# A nanobody at the helical face of a DUF86 protein

A tyrosine projected from one helix of the target, a DUF86 domain-containing protein from the Asgard group, offering a ring for packing and a hydroxyl for hydrogen bonding. A series of nanobody variants was ranked against the surface around it. All structures and binding outcomes described here were computational predictions, and none came from an assay.

Target sequence: MIDQQRLARYKAKMQYIINNLDTAEPLTENPNDIEERALYYCLLTAIESTMDLMAMVIKDKGAIPKGDKTNIEFLKSEGLISSDLAEHLKKCNGLRNVLVHQYNGIDKEIVIESYSDVRETLNEVVNIIGGIIDES

Starting nanobody: ELQLVESGGGLVQAGGSLTVSCAASGDISGMLYLGWSRQAPGKERELVAEIMINGETNYADTVKGRFTISRDNAKNTLYLQMNSLKPEDTAMYYCAAGRGVPGTRPEIHWGQGTQVTVSG

Predicted starting complex, target first:
């Protein structure tokens, strides 16, 4: 059973993910240099926070959370996320890794084009985890 | 209203070091963007260094290995330590902070700048 304080932490992190995705949305339309960096930060933060949510669920199910890819595979093997969602999450994790190397010539158009898939993927995880914590 | 005030600029000999500071009038923890840009006479403003909330830093190639960005959230201050300065580092140095509101375009705040002049 998840106590009220733990539940509040889940809900706060879920809201944080959604807020970062909402801040990112207008930045996908012709960002200037600084707005481009803000977009990268919002997406990086949303993805990292989603990986943290998955680690929290794994811990609360009595397992030991590992690295992000292993955690995604664990949730898939437990039937909590579909194979399709797991693949999309791995792509999000790949984008996160690229975003931390801003000066390595990342193409902002690739990031902008990825936004809708990232938003849909992370929203789906938030909805799934929301259902899990409501059942506990 | 967030205000940003740079300080610490001045005249320095080539090969020397200088630290510039950016004092914010409000909380800088959680900002979407924190960074330093510079503008030399007759040139466009260019990004110098940035620091993300997770502590990751990015630098322009022209300053990598010589400059270090850092922050002190308790003092609401952003720093740029500049070592091995060259005449081409001469510029007005600006700090910038991006404040986010969900669903709206972020508001970017700039300081007034501090002049760094490298002679020799």
């Amino acid at each position: 059973m998840i106590d009220q304080q733990r539940l509040a932490r889940y809900k706060a992190k879920m809201q944080y993910i959604i807020n970062n995705l909402d801040t990112a949305e207008p930045l996908t339309e012709n960002p200037n240099d600084i707005e481009e960096r803000a977009l990268y930060y919002c997406l990086l933060t949303a993805i990292e926070s989603t990986m943290d949510l998955m680690a929290m669920v794994i811990k609360d199910k009595g397992a030991i959370p590992k690295g992000d890819k292993t955690n995604i595979e664990f949730l898939k093997s437990e039937g909590l996320i579909s194979s399709d969602l797991a693949e999309h999450l791995k792509k999000c994790n790949g984008l996160r890794n690229v975003l931390v190397h801003q000066y390595n010539g990342i193409d902002k158009e690739i990031v902008i084009e990825s936004y809708s898939d990232v938003r849909e993927t992370l929203n789906e995880v938030v909805n799934i985890i929301g259902g899990i914590i409501d059942e506990s | 209203e967030l205000q940003l005030v740079e300080s610490g600029g001045g005249l320095v000999q080539a090969g020397g070091s200088l630290t510039v500071s950016c004092a914010a009038s409000g909380d800088i923890s959680g900002m979407l963007y924190l960074g330093w840009s510079r503008q030399a006479p007759g040139k466009e403003r260019e990004l110098v260094a940035e620091i993300m909330i997770n502590g990751e830093t990015n630098y322009a190639d022209t300053v990598k290995g010589r400059f270090t960005i850092s922050r002190d959230n308790a003092k609401n201050t952003l720093y740029l330590q500049m070592n091995s300065l060259k005449p081409e580092d001469t510029a007005m140095y600006y700090c910038a902070a991006g404040r986010g509101v969900p669903g709206t375009r972020p508001e970017i705040h700039w300081g007034q700048g501090t002049q760094v002049t490298v002679s020799g």

Residues were numbered sequentially along each chain, without an antibody numbering scheme. Each step made one replacement in the incumbent, the best design up to that point. The binder's three recognition loops, CDR1, CDR2 and CDR3, all met the target in the starting model.

## The central helix and its flank

In step 1, the Leu32 to Asp variant was built from the starting design, and it was predicted to be the weaker binder. The CDR1 leucine had rested against target Ala38, Tyr41 and Cys42, whereas the aspartate variant could not be placed reliably. A charge was probably unwelcome on this largely nonpolar patch.

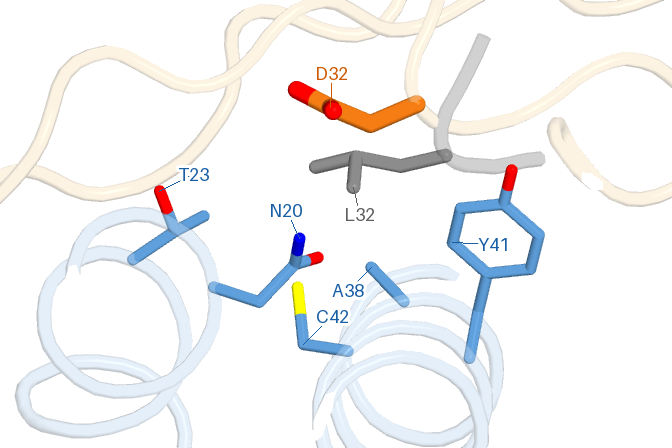
Leu32 to Asp near target Ala38, Tyr41 and Cys42, with the old side chain in gray, the new one in orange and target residues in blue. Dashes in these pictures mark polar contacts in a single prediction; some don't hold up in repeat predictions, and the text doesn't count them.

In step 2, the binder's Gly103 to Thr replacement underperformed the incumbent in predicted binding. This CDR3 glycine had formed a backbone-to-backbone hydrogen bond with target Asp22. The variant gave no trustworthy bound structure, but a branched side chain may have obstructed so close an approach.

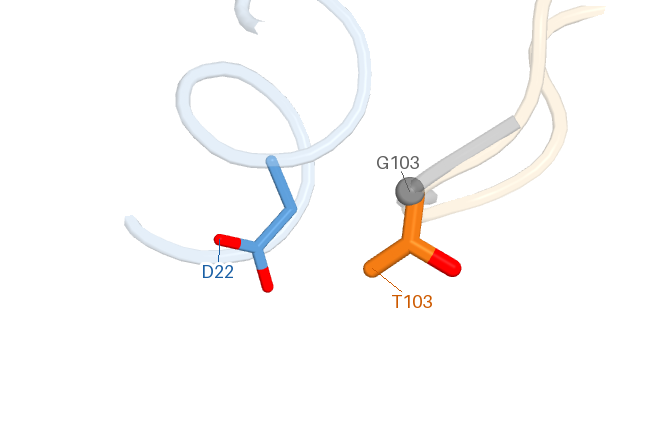
Gly103 to Thr, shown with target Asp22.

Step 3, Met52 to Phe in CDR2, was a winner for predicted binding. Methionine had packed against target Tyr41, and phenylalanine reached Arg37 and Ala38 as well. Binder Asn54 also came against target Tyr41, although binder Leu32 lost target Ala38 and Cys42, and binder Tyr33 lost target Arg37. The broad, rigid ring apparently covered the helix well enough to outweigh those losses, and this variant became the incumbent.

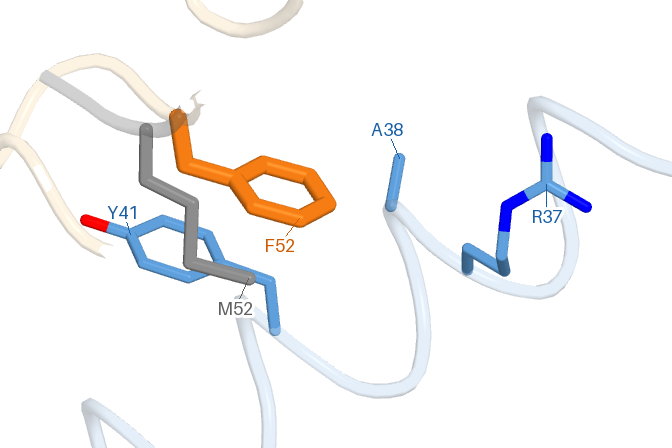
Met52 to Phe beside target Arg37, Ala38 and Tyr41, with the old binder laid onto the new pose.

Step 4 changed binder Thr104 to Gly and gave a weaker binder in the prediction. Both residues only grazed target Pro26. Nearby, binder Arg105 gained packing with target Glu35 but lost hydrogen bonds to the backbone of Pro26 and Asn30, while binder Pro102 left target Asn19. A second consecutive glycine may have loosened CDR3, disturbing the contacts of its neighbors.

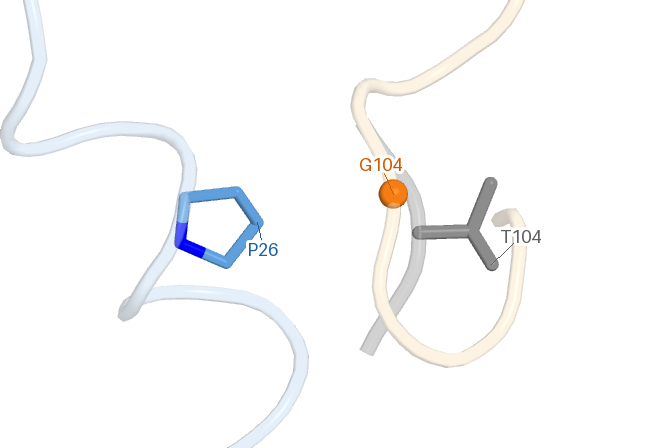
Thr104 to Gly, shown with target Pro26.

In step 5, Tyr33 to Met in CDR1 fell short of the incumbent in computed binding. Either side chain lay against target Ile34. Binder Leu32 regained target Cys42, but binder Phe52 lost target Ala38, suggesting that a flexible chain supported the adjacent packing less well than the tyrosine ring.

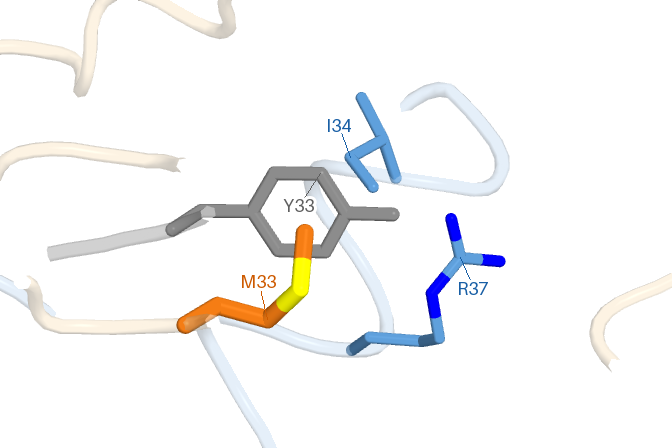
Tyr33 to Met near target Ile34 and Arg37.

## The outer contacts of CDR2 and CDR3

Step 6, Glu56 to Arg in CDR2, won by a large margin in predicted binding. Glutamate had made only glancing contact with target Tyr41 and Leu44. Arginine packed against Leu44 and formed a salt bridge with target Glu48, so a long, positive side chain seemed to suit both the nonpolar surface and the acid beyond it. Elsewhere, binder Leu47 met target Asp33, while target Asn104 gained a hydrogen bond from the backbone of binder Tyr59 and packing from binder Asp61. Arg56 was carried forward with Phe52.

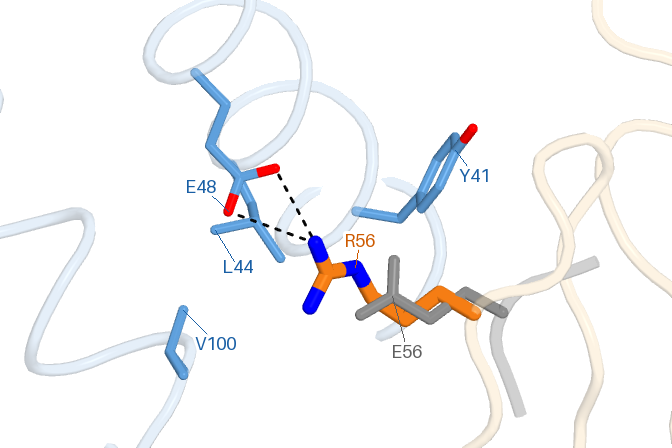
Glu56 to Arg among target Tyr41, Leu44, Glu48 and Val100.

For step 7, the Gly103 to Pro variant was built from this new incumbent, and it was modelled as a far weaker binder. The backbone hydrogen bond to target Asp22 disappeared, leaving proline just brushing target Pro26. Binder Pro102 gained target Thr23, but binder Leu47, Phe52 and Asp61 lost target Asp33, Ala38 and Asn104, respectively. Proline lacks an amide hydrogen and restricts the backbone. Together with the threonine result, this suggested a need for glycine's small size and conformational freedom.

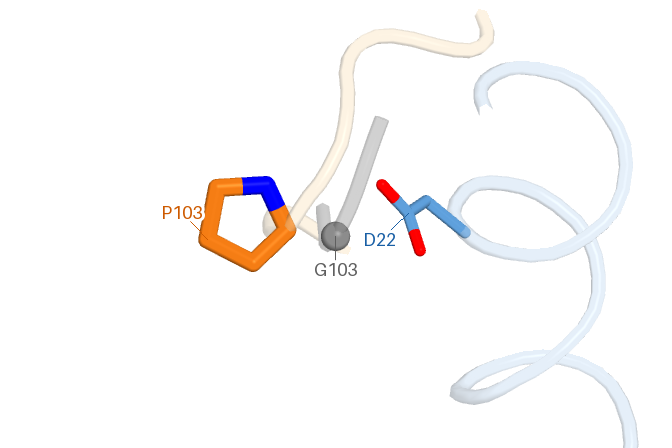
Gly103 to Pro, shown with target Asp22.

In step 8, Asn58 to Met in CDR2 trailed the incumbent in predicted binding. Methionine preserved the packing against target Tyr103, but binder Phe52 lost target Ala38 and binder Asp61 lost target Asn104. The longer, nonpolar chain may have fitted its surroundings less well than the compact amide.

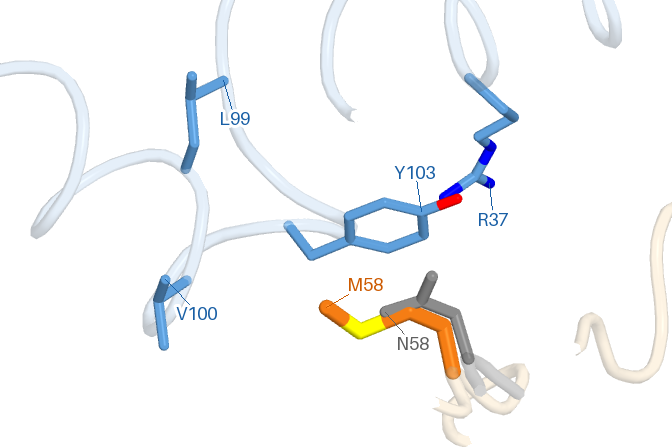
Asn58 to Met near target Arg37, Val100 and Tyr103.

## The helical face and its borders

Step 9, binder Phe52 to Leu, lost heavily in predicted binding. Leucine kept target Tyr41 but gave up Arg37 and Ala38. Binder Leu32, Tyr33 and Glu50 picked up packing with target Ala38, Arg37 and Tyr103, respectively, while binder Leu47, Asn54 and Asp61 lost target Asp33, Tyr41 and Asn104. As with methionine, hydrophobicity seemed insufficient without the reach of a ring.

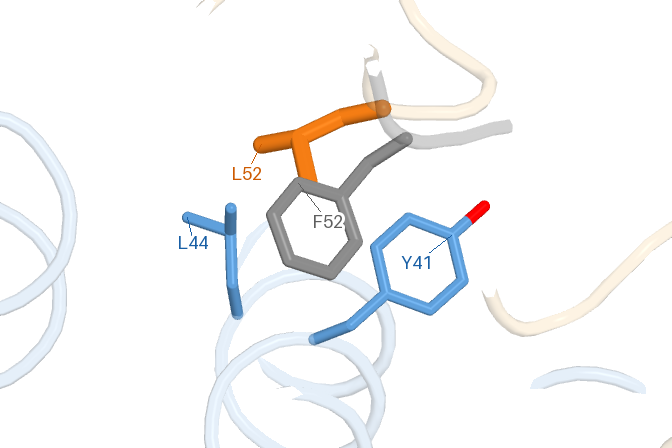
Phe52 to Leu beside target Tyr41 and Leu44, with the old binder laid onto the new pose.

Step 10 introduced Pro102 to Thr into the incumbent's CDR3, and the variant was predicted to bind more weakly. Threonine retained proline's contact with target Asn19 and added Asp22, while binder Ile53 lost target Tyr41. The added contact may not have repaid the loss of proline's restraint on the loop.

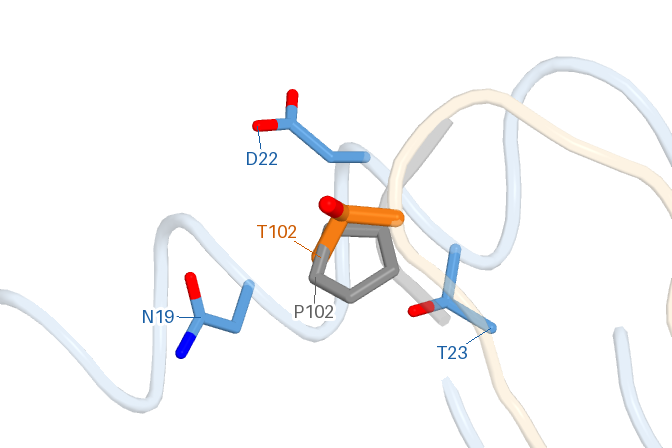
Pro102 to Thr near target Asn19, Asp22 and Thr23.

In step 11, binder Asn58 to Val underperformed the incumbent in modelled binding. Valine still lay against target Tyr103, but binder Glu50 lost its hydrogen bond to that tyrosine. Binder Phe52 exchanged target Arg37 and Ala38 for Tyr103, and binder Leu32 took up Ala38. Both nonpolar replacements at position 58 thus disturbed neighboring contacts, which the asparagine perhaps helped to organize.

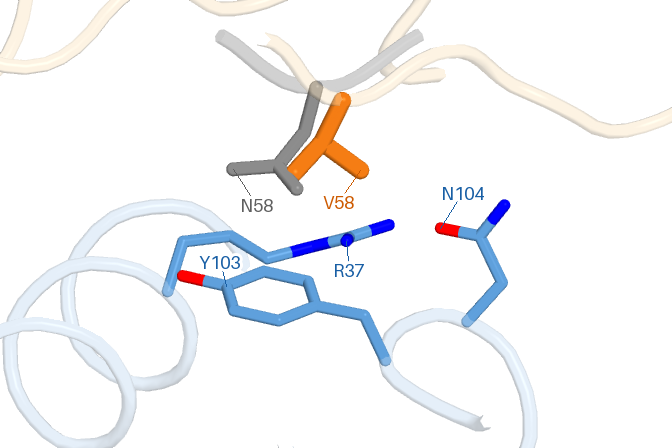
Asn58 to Val near target Arg37, Tyr103 and Asn104.

Step 12, binder Pro102 to Asn, was a loser by a wide margin in predicted binding. Where proline had simply rested on target Asn19, asparagine hydrogen-bonded to Asn19 and Thr23 and packed against Asp22. Binder Glu50 also gained packing with target Tyr103. These contacts did not explain the result, although a looser loop and the cost of stripping water from an amide were possible causes.

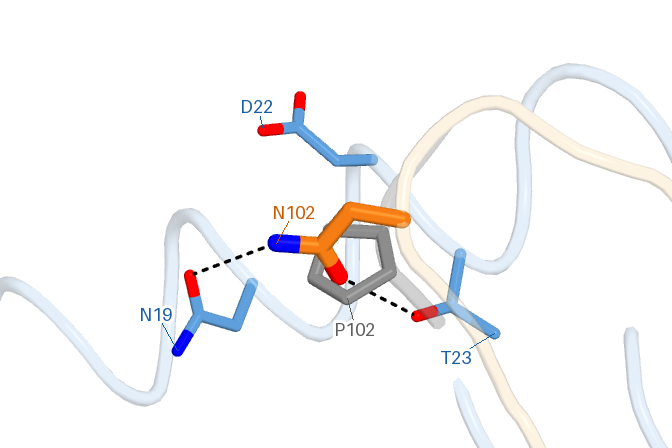
Pro102 to Asn near target Asn19, Asp22 and Thr23.

The variant of step 13 carried Tyr33 to Leu in CDR1 and was computed to be the weaker binder. Leucine kept target Ile34 and added Ala38, which binder Leu32 also gained. Binder Phe52 moved from target Ala38 to Tyr103, and binder Asn58 gained a hydrogen bond to target Asn104. However, binder Leu47 lost target Arg37, and binder Glu50 lost its hydrogen bond to target Tyr103. Like methionine, leucine seemed unable to hold the surrounding side chains as tyrosine had.

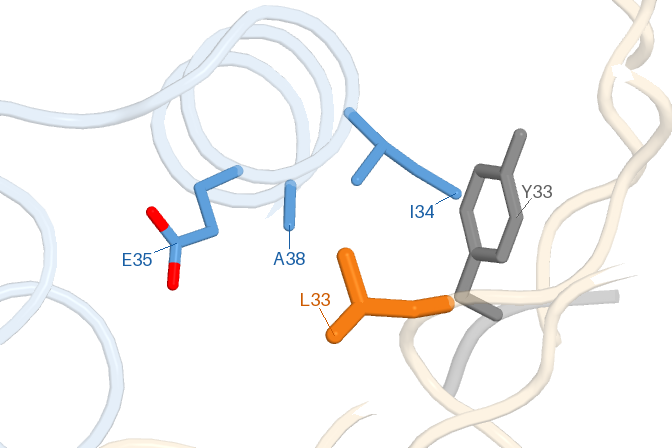
Tyr33 to Leu near target Ile34, Glu35 and Ala38.

## Around the target's Tyr41

In step 14, Asn54 to Asp in CDR2 outperformed the incumbent in predicted binding. Aspartate preserved the packing against target Tyr41 and added a hydrogen bond to it. With nearly the same shape as the amide, the carboxylate probably offered a better acceptor for the tyrosine hydroxyl. Asp54 joined Phe52 and Arg56 in the incumbent.

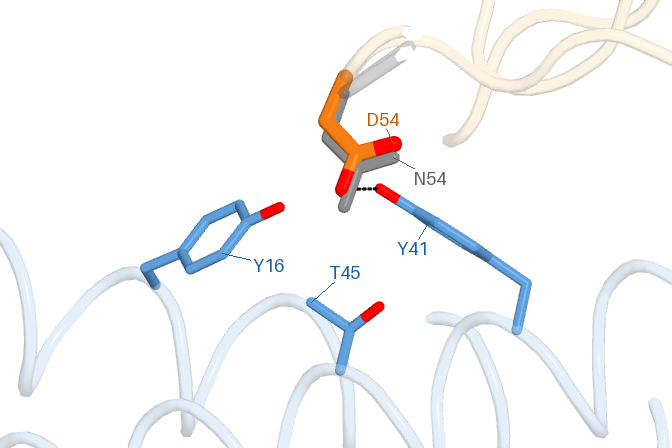
Asn54 to Asp among target Tyr16, Tyr41 and Thr45.

Step 15, binder Phe52 to Tyr, was a loser for predicted binding. In this incumbent, phenylalanine lay against target Arg37 and Tyr41. Tyrosine kept the Tyr41 contact but traded packing on Arg37 for hydrogen bonds to the Arg37 backbone and to target Tyr103, while binder Leu32 gained target Ala38. Burying the hydroxyl may have cost more than its bonds returned.

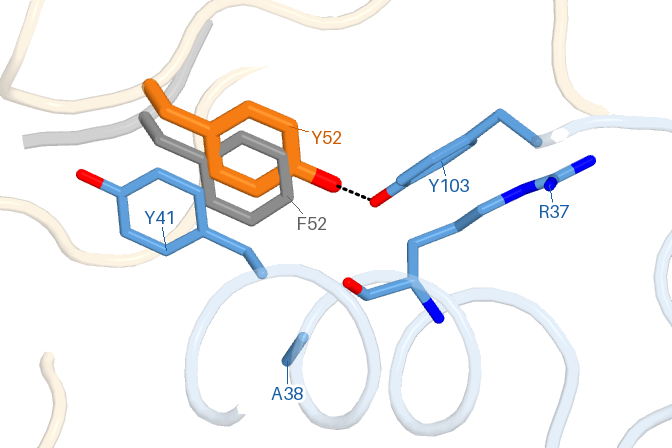
Phe52 to Tyr among target Arg37, Ala38, Tyr41 and Tyr103.

In step 16, the Phe52 to Trp variant was built from the same incumbent, and its predicted binding was neither clearly stronger nor weaker. Tryptophan covered target Ala38 as well as Arg37 and Tyr41, but binder Leu32 lost target Cys42 and binder Pro106 lost target Leu27. The gain and the losses apparently balanced, and phenylalanine was retained.

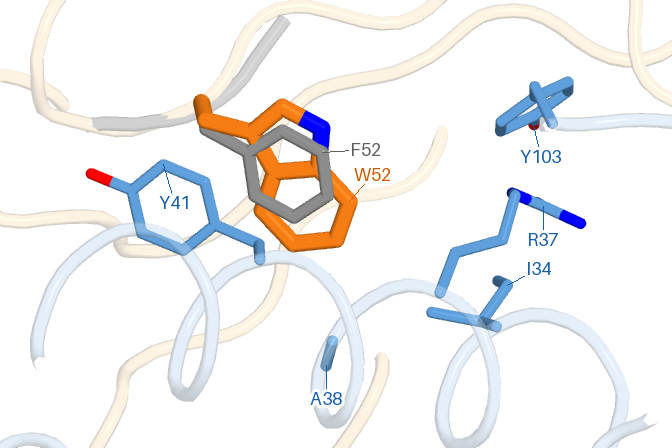
Phe52 to Trp among target Ile34, Arg37, Ala38, Tyr41 and Tyr103.

## The surfaces beneath CDR3 and CDR1

In step 17, binder Pro102 to Phe fell below the incumbent in computed binding. Both residues contacted target Asn19. Binder Arg105 gained target Leu27, but binder Leu32 lost target Cys42 and binder Leu47 lost target Asp33. Since an aromatic side chain and smaller polar ones all ranked below proline, its backbone constraint was the likeliest advantage.

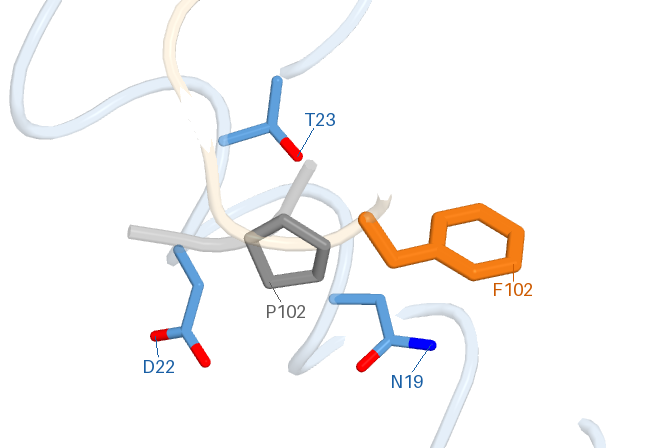
Pro102 to Phe near target Asn19, Asp22 and Thr23.

Step 18, Leu32 to Val in CDR1, lost heavily in predicted binding. Leucine had touched target Tyr41 and Cys42, whereas the shorter valine touched Ala38 and Cys42. Binder Asp54 lost its hydrogen bond to target Tyr41 and lay near the like charge of target Glu48. Target Arg37 gained binder Tyr33 but lost binder Phe52, and binder Glu50 lost its hydrogen bond to target Tyr103. Read alongside the aspartate variant, this suggested that position 32 needed both length and nonpolar character.

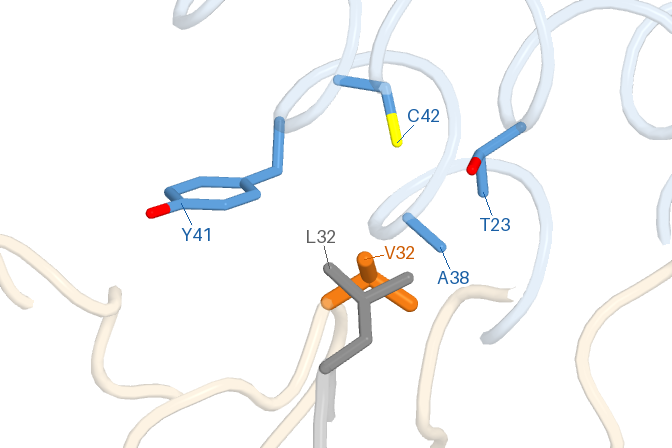
Leu32 to Val near target Thr23, Ala38, Tyr41 and Cys42.

## The whole interface

The best design was the incumbent from step 14, combining Met52 to Phe, Asn54 to Asp and Glu56 to Arg. It ranked far above the start in predicted binding, and its interface was modelled with confidence.

Final nanobody: ELQLVESGGGLVQAGGSLTVSCAASGDISGMLYLGWSRQAPGKERELVAEIFIDGRTNYADTVKGRFTISRDNAKNTLYLQMNSLKPEDTAMYYCAAGRGVPGTRPEIHWGQGTQVTVSG

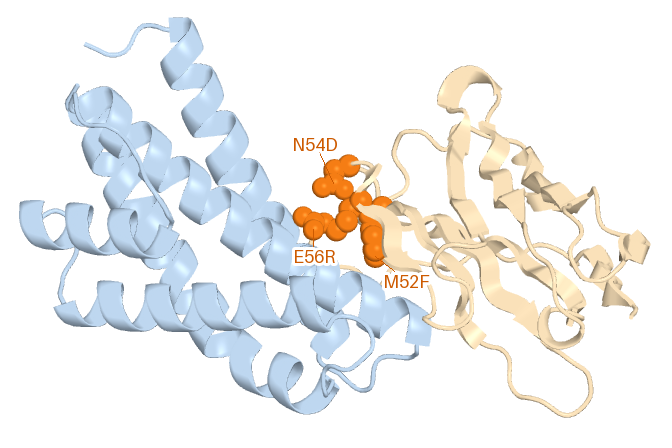
The final complex, with the target in pale blue, the binder in pale orange and the side chains that differ from the start as orange spheres.

The predictions favored a binder that surrounded target Tyr41 with Leu32, Ile53, an aspartate acceptor at 54 and an aromatic ring without a hydroxyl at 52, either phenylalanine or tryptophan. They favored arginine at binder position 56, lying along target Leu44 and pairing with Glu48. On either side, they preferred binder Tyr33 against target Ile34 and binder Asn58 against target Tyr103. In CDR3 they favored Pro102, Gly103 and Thr104, probably for the loop shape that brought the backbone to target Asp22.

Other contacts were present but went untested by replacement. These included salt bridges from binder Glu50 and Arg105 to target Arg37 and Glu35, respectively, and the packing of binder Leu47, Ile108 and Trp110 around target Ile34.

On the binder, the predictions disfavored an acidic or shorter side chain at 32, aliphatic side chains at 33, 52 and 58, tyrosine at 52, and every change tried from 102 to 104. Added hydrogen bonds alone were a poor guide, and were disfavored where they came at the expense of existing packing or of the CDR3 proline.